# Variants of a minibinder against FabZ

The target was the bacterial 3-hydroxyacyl-[acyl-carrier-protein] dehydratase FabZ.

Target sequence: MSEELTNEEKLSFDILGIMKLLPHRYPFLLVDRITECAPAKYIKGYKNITMNEDLFNGHFPNNPIFPGVLQVEALAQISACTLLVKPEYAGKLVLFAGIDNVRFKRVVRPGDRLDFYVEVTKIKGPFGKTKCVASVDGEVACEAELMCALQ

Starting binder: GSEEEIELKAQIGGAKWLIRFKRRRYEKVKNSKDRSDALLAQIAYSIKTYEKLLRDLQRQLAAVQ

Here is the predicted structure of the unmutated complex.
Amino acid sequence: MSEELTNEEKLSFDILGIMKLLPHRYPFLLVDRITECAPAKYIKGYKNITMNEDLFNGHFPNNPIFPGVLQVEALAQISACTLLVKPEYAGKLVLFAGIDNVRFKRVVRPGDRLDFYVEVTKIKGPFGKTKCVASVDGEVACEAELMCALQ
Amino acid sequence: GSEEEIELKAQIGGAKWLIRFKRRRYEKVKNSKDRSDALLAQIAYSIKTYEKLLRDLQRQLAAVQ
């Protein structure tokens, strides 16, 4: 059983691998590494938050905060990856169809590593639902439920 | 409260920044030599999703003011 689910159950990707899964590019690709992926079940990864990102020029002067909405965007990107790693979905586009139950619980700043955990909670036809968490040092920064659709 | 209001304003600002950035991305892809209609649709759909979130945040801010 588990022996037949070889590399797909324990997949990981560096940035070059992620660039093959997602069409997003600089400065909009918000996932630096996928550390563990069980296709269509769950996925873990992270983004390093660094001071030299252009977004901090406008958010906020002398008080750099990584916006919570960009945390949601990052979660949407890594959520799509959990499906796109499967052969039957390779090359397809994943539409970000909805956001529910968004909570922002702590500020994220340059110097933080923003850790992602996404669990697929439902798949029905071309639609999927995920429960998503972004954390810093084990403290939750963002929670969201996302809806995705394959095209 | 005052803390909730400040947080909502921060999220609204972030959403506006993200939407503006995605619109620039859309135009860049649209004007590219090898543009993809599917990629354009994906970006457009993402913009619509975040515009809905922005409206929700603005409504929430109005309710606490």
């Amino acid at each position: 059983m588990s022996e037949e689910l070889t590399n797909e159950e324990k997949l990981s990707f560096d940035i070059l691998g992620i660039m093959k899964l997602l069409p997003h590019r600089y400065p909009f690709l918000l996932v630096d590494r996928i550390t563990e992926c069980a296709p269509a079940k769950y996925i873990k990864g992270y983004k390093n938050i660094t001071m030299n990102e252009d977004l901090f020029n406008g958010h906020f002067p002398n008080n750099p905060i990584f916006p919570g909405v960009l945390q949601v965007e990052a979660l949407a990107q890594i959520s799509a990856c959990t499906l796109l790693v499967k052969p039957e979905y390779a090359g397809k586009l994943v539409l970000f169809a909805g956001i529910d139950n968004v909570r922002f619980k702590r500020v994220v700043r340059p110097g933080d590593r923003l850790d992602f955990y996404v669990e697929v909670t439902k798949i029905k036809g071309p639609f999927g639902k995920t429960k998503c968490v972004a954390s810093v040092d084990g403290e939750v920064a963002c929670e969201a439920e996302l809806m995705c659709a394959l095209q | 409260g005052s803390e909730e209001e400040i947080e909502l304003k921060a999220q609204i600002g972030g959403a506006k920044w993200l939407i503006r950035f995605k619109r620039r991305r859309y135009e860049k892809v649209k004007n590219s030599k090898d543009r993809s209609d599917a990629l354009l649709a994906q970006i457009a759909y993402s913009i619509k999703t975040y515009e809905k979130l922005l409206r929700d945040l603005q409504r929430q801010l109005a309710a606490v003011q």

All structures and effects on binding were predicted by computer, and none was measured at the bench.

## Round 1: Y50->M

Y50->M, in the binder's second helix, underperformed in silico, so the start remained the working design. The tyrosine had rested against target V69, E73 and F96 and hydrogen-bonded to E73. With methionine, the binder could not be placed reliably. A flexible chain may have been a poor substitute for a ring here.

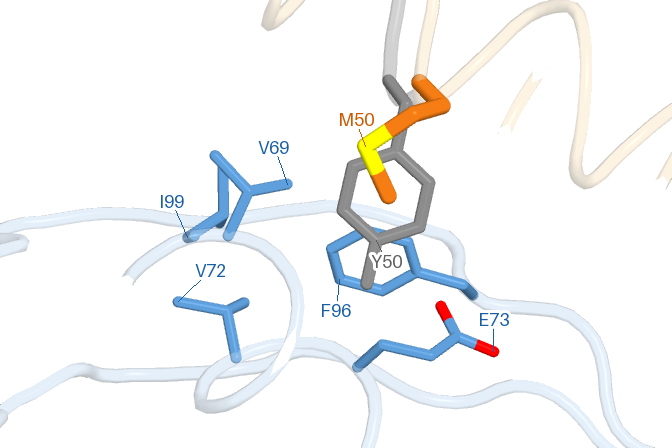
Y50->M among target V69, V72, E73, F96 and I99, with the old side chain gray, the new one orange and target residues blue. These views use one predicted model apiece and draw its polar contacts as dashes; the text follows the consensus of the predictions, so the two can differ.

## Round 2: Q11->E + F21->V

Q11->E + F21->V, both in the first helix, came out ahead in the prediction and became the working design. Glutamate kept the hydrogen bonds to the backbone of target G68 and V69, stayed against F104 and added packing with G68. Valine met target P27 and F28, as phenylalanine had, and binder Y45 gained contact with target A97. Neither change could be credited alone.

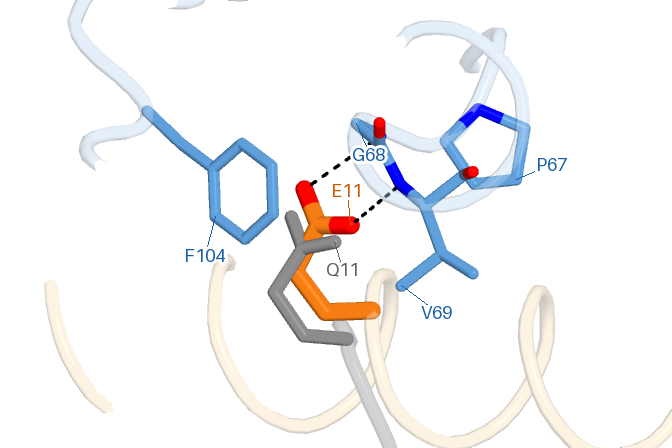
Q11->E with target P67, G68, V69 and F104.

## Round 3: E7->R + A15->E

E7->R + A15->E gave a poorer predicted binder and was dropped. Binder E7 had only grazed target V107, and arginine found no lasting partner. Position 15 still met target V69, while binder L53 lost its contact with that valine. Putting a charge beside this nonpolar residue was a plausible cause, though it was not tested separately.

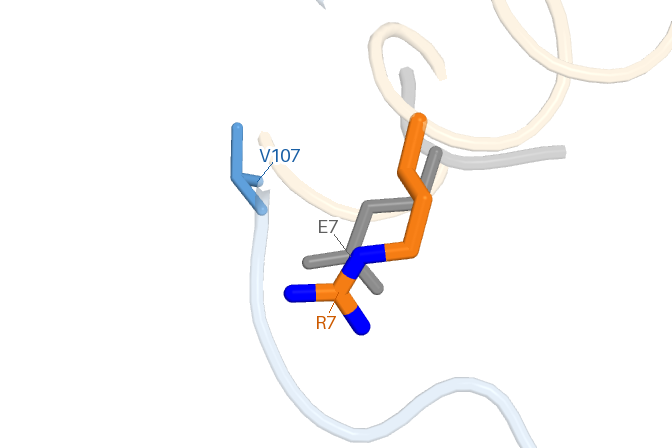
E7->R with target V107.

## Round 4: K9->A + E11->Q

K9->A + E11->Q was about level with the working design by the score and was not kept. Position 9 only brushed target F60 either way. Glutamine retained target F104 but lost the backbone bonds to G68 and V69, while binder W17 gained a hydrogen bond to target D54. Glutamine had made those backbone bonds in the starting design, so a charge at position 11 did not seem essential.

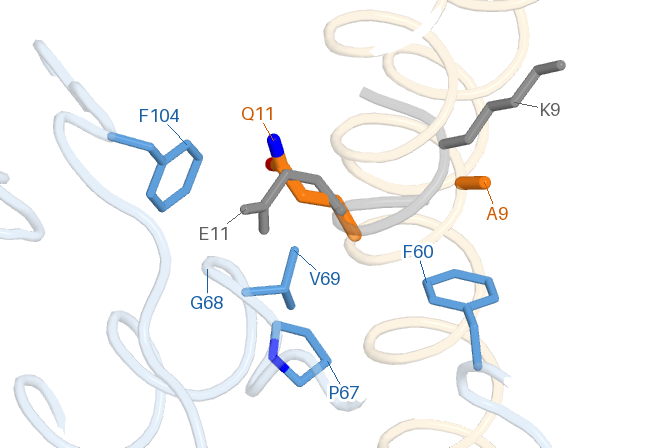
E11->Q and K9->A with target F60, P67, G68, V69 and F104.

## Round 5: A10->I

With A10->I, the binder came out far ahead in the prediction, and the change was carried forward. Alanine had touched target F60 and I65 from the first helix. Isoleucine kept both, reached P67 and formed a hydrogen bond from its own backbone to target H59. Binder W17 also bonded to target D54. The larger, branched side chain probably filled this nonpolar patch better and helped seat the helix.

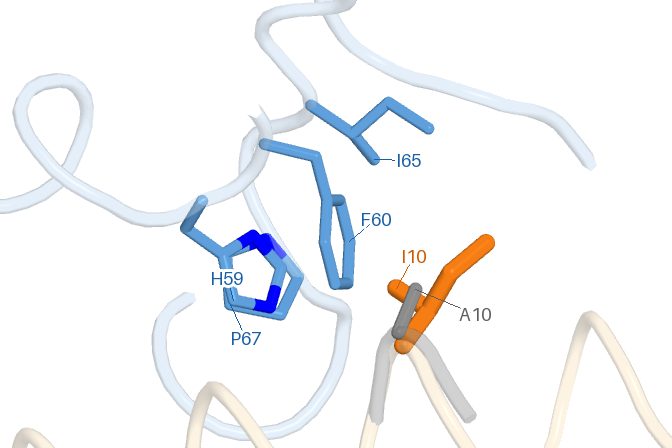
A10->I with target H59, F60, I65 and P67.

## Round 6: Q42->W

Q42->W was inferior by the score and was set aside. From the second helix, glutamine had contacted target L93 and L95 and bonded to the V94 backbone. Tryptophan hydrogen-bonded to target H24 and E73 and spread over a surface including A76, Q77, A80 and F96. However, binder I10 lost target H59, I65 and P67, suggesting that making room for the ring disturbed the first helix.

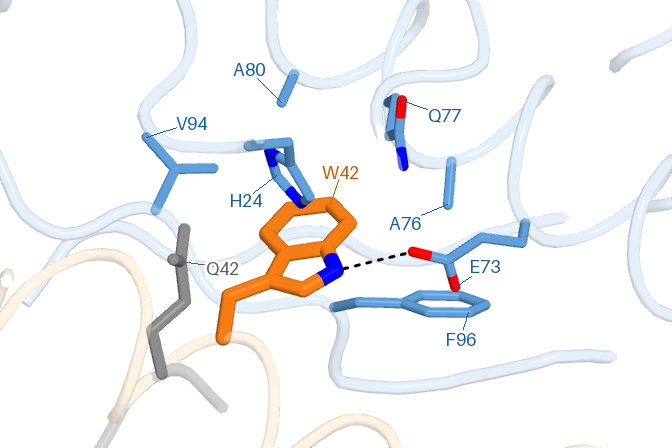
Q42->W with target H24, E73, A76, Q77, A80, V94 and F96.

## Round 7: E11->I

E11->I underperformed the working design by a wide margin in silico and was discarded. Glutamate had lain against target P67, G68, V69 and F104, whereas isoleucine kept only F104. Its hydrocarbon side chain could not bond to the G68 and V69 backbone, and neighboring binder I10 also lost contacts. The polar tip had probably anchored this stretch of helix.

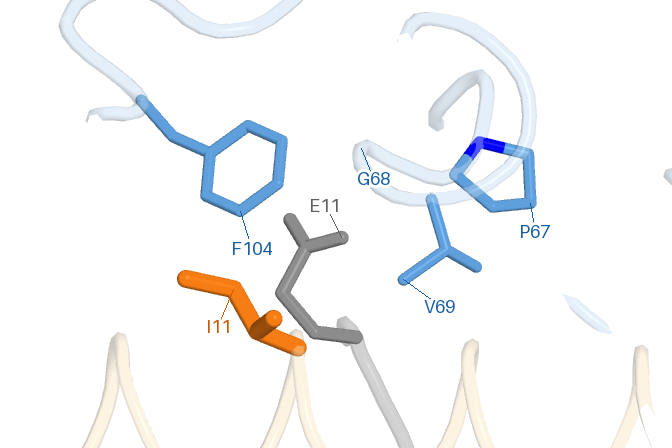
E11->I with target P67, G68, V69 and F104.

## Round 8: V21->M

V21->M made little difference to the prediction, and the working design kept valine. Both side chains lay against target P27 and F28, a patch that seemed to accept nonpolar residues of different shapes.

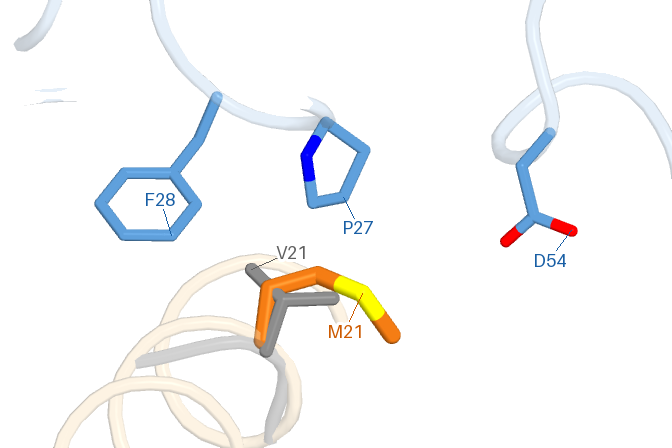
V21->M with target P27, F28 and D54.

## Round 9: E11->W + W17->M + T49->W + Y50->N

E11->W + W17->M + T49->W + Y50->N produced a far poorer predicted binder and was rejected. The original residues had all made hydrogen bonds to the target: E11 to the G68 and V69 backbone, W17 to D54, T49 to the F96 backbone and Y50 to E73. The variant had no dependable placement, so the loss could not be traced to any one change.

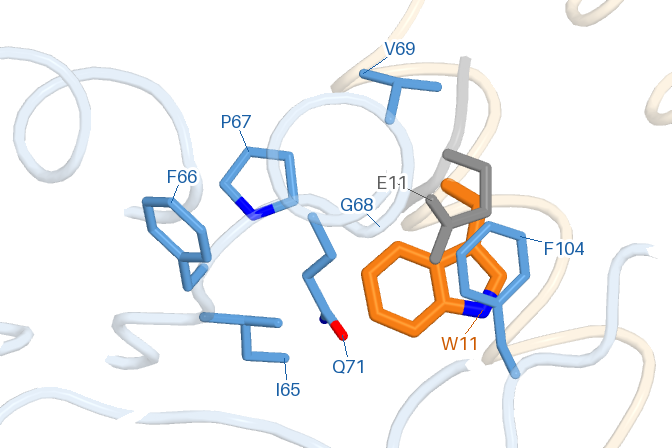
E11->W with target I65, F66, P67, G68, V69, Q71 and F104.

## Round 10: A41->L

A41->L roughly tied with the working design in silico and was not adopted. Like alanine, leucine only skimmed target Q151 from the second helix, so its extra bulk apparently found little to cover.

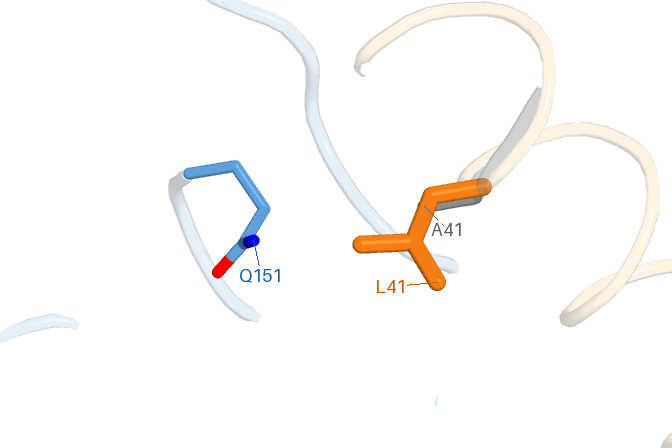
A41->L with target Q151.

## Round 11: W17->L + L57->A

W17->L + L57->A fell far behind in the prediction and was dropped. Tryptophan had covered target P27, L55 and L70 and bonded to D54, but leucine met only F28 and L55. Position 57 lost a faint contact with target V69, and binder G14 lost its backbone bond to target H59. Removing the broad indole ring seemed the likelier cause, although the pair was never separated.

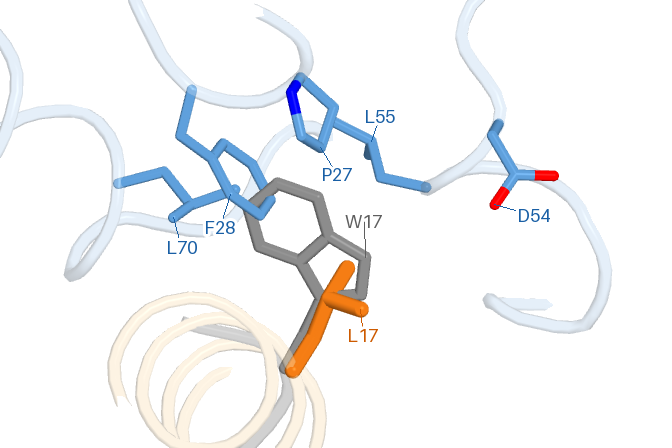
W17->L with target P27, F28, D54, L55 and L70.

## Round 12: A38->E + L39->F

A38->E + L39->F left predicted binding about where it was, and neither change was retained. In the second helix, position 38 stayed at the fringe near target L93, and phenylalanine met target P23 just as leucine had. Neither larger residue found a new partner.

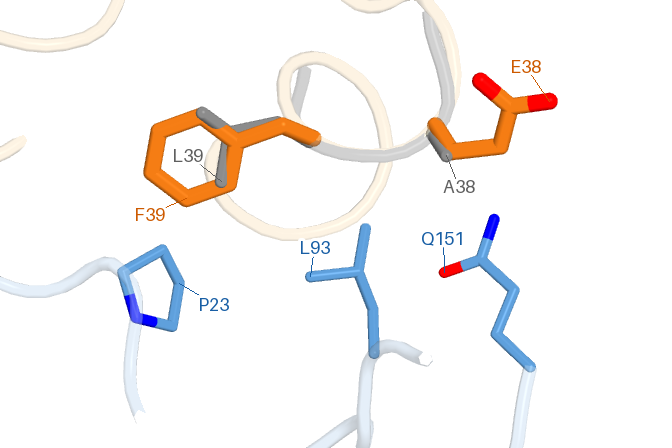
L39->F and A38->E with target P23, L93 and Q151.

## Round 13: E11->G

E11->G was greatly inferior by the score, so glutamate stayed. Glycine lost the bonds to the target G68 and V69 backbone and hardly reached V69 or F104. Binder I10 and G14 also lost their backbone bonds to target H59. Since removing the side chain hurt too, crowding alone was an unlikely explanation for the isoleucine result.

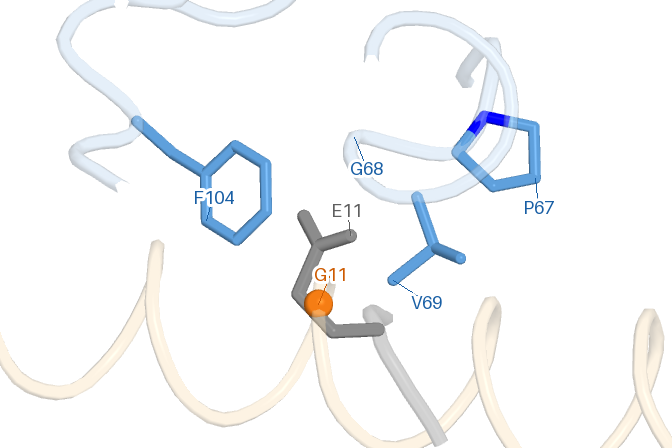
E11->G with target P67, G68, V69 and F104.

## Round 14: K22->M

K22->M performed about as well as the working design in silico and was not taken forward. Methionine gave up lysine's salt bridge with target E73 but stayed against F28, which binder L18 now also reached. Either the salt bridge contributed little or the added nonpolar contact offset its loss.

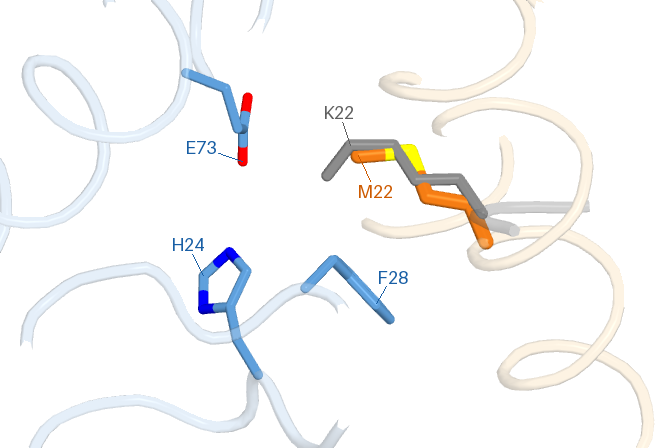
K22->M with target H24, F28 and E73.

## Round 15: L18->D + A38->N

L18->D + A38->N came out far behind in the prediction and was discarded. Binder L18 had sat against target L70 and E73, while A38 was peripheral. No trustworthy arrangement emerged for the variant. Aspartate was the likelier culprit, because it would put a negative charge beside a leucine and another acid, but it was not tried alone.

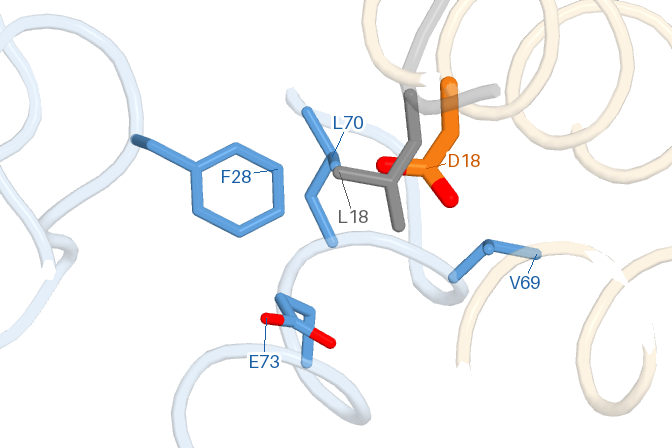
L18->D with target F28, V69, L70 and E73.

## Round 16: R25->G + Y50->W

R25->G + Y50->W made a much poorer predicted binder, and the working design stood. Arginine had bonded to the target P23 backbone and leaned on F28, which glycine scarcely reached. Tryptophan kept tyrosine's partners and added target V72, though binder L53 lost target V69. The missing arginine contacts, glycine's tendency to loosen helices or the oversized ring could each have contributed.

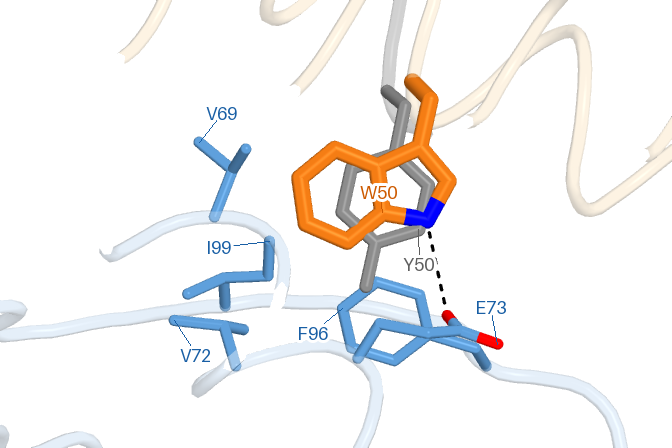
Y50->W with target V69, V72, E73, F96 and I99.

## Round 17: V21->M + Q42->A + Y45->V + Y50->F

V21->M + Q42->A + Y45->V + Y50->F outperformed the working design in silico and replaced it. Phenylalanine lacked the hydroxyl that had bonded to target E73, but it kept tyrosine's packing and added V72 and I99. Binder A42 and V45 largely withdrew from target L95, and M21 held target F28 without P27. Binder T49 gained a bond to the target A97 backbone, while binder W17 lost its bond to target D54.

Smaller side chains may have let the second helix settle against the target strand. V21->M had been neutral alone, and the other changes were not isolated.

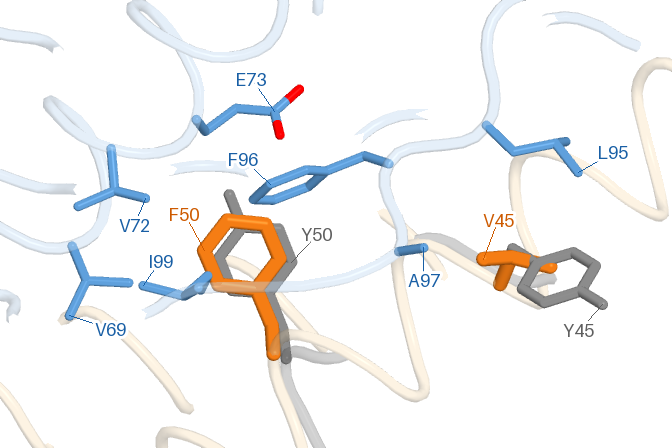
Y50->F and Y45->V with target V69, V72, E73, L95, F96, A97 and I99.

## Round 18: E11->M

E11->M was far inferior to the new working design by the score and was rejected. Methionine retained only target F104, and binder I10 and G14 again lost their backbone bonds to target H59. Its reach resembled glutamate's, which pointed to hydrogen bonding with target G68 and V69 as the missing property.

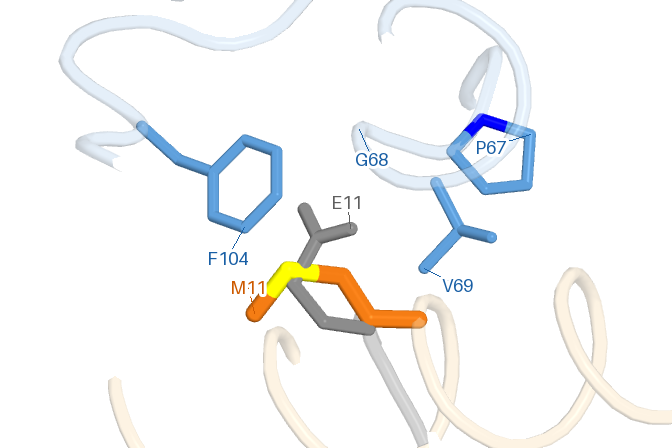
E11->M with target P67, G68, V69 and F104.

## The resulting design and what the predictions favored

The best design came from round 17 and was a far better predicted binder than the start. Its net changes were A10->I + Q11->E + F21->M + Q42->A + Y45->V + Y50->F.

Final binder: GSEEEIELKIEIGGAKWLIRMKRRRYEKVKNSKDRSDALLAAIAVSIKTFEKLLRDLQRQLAAVQ

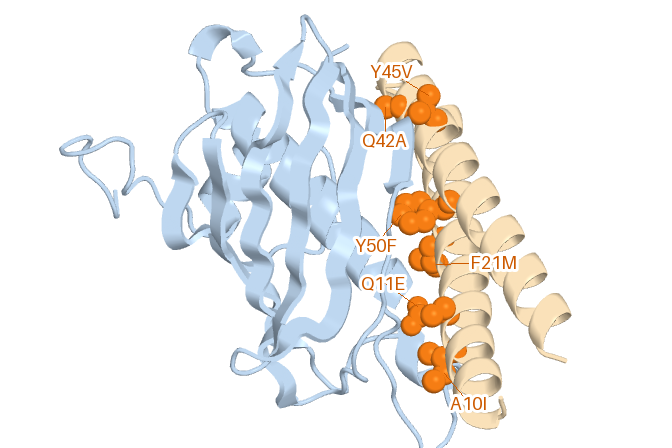
The whole final complex, with the target pale blue, the binder pale orange and side chains that differ from the start as orange spheres.

On the binder's first helix, the predictions favored isoleucine over alanine at position 10, against target F60 and I65, the only gain traced to a single change. Position 11 called for a polar side chain able to bond to the target G68 and V69 backbone: glutamate served, and glutamine appeared tolerable. Paired changes suggested keeping a broad aromatic at 17 for target L55 and L70, leucine at 18 for target L70, and arginine at 25 near target F28.

On the second helix, the predictions favored phenylalanine or tyrosine at 50, facing target V69 and F96, with binder T49 bonding to the target strand and binder L53 covering target V69 and I99. Small residues at 42 and 45 did well alongside F50. Binder positions 21, 22, 39 and 41 tolerated the nonpolar alternatives tried.

The predictions argued against isoleucine, methionine or glycine at binder position 11, tryptophan at 42 despite its added contacts, and methionine at 50. Less certainly, they disfavored acidic residues at 15 and 18, beside the target's nonpolar V69 and L70.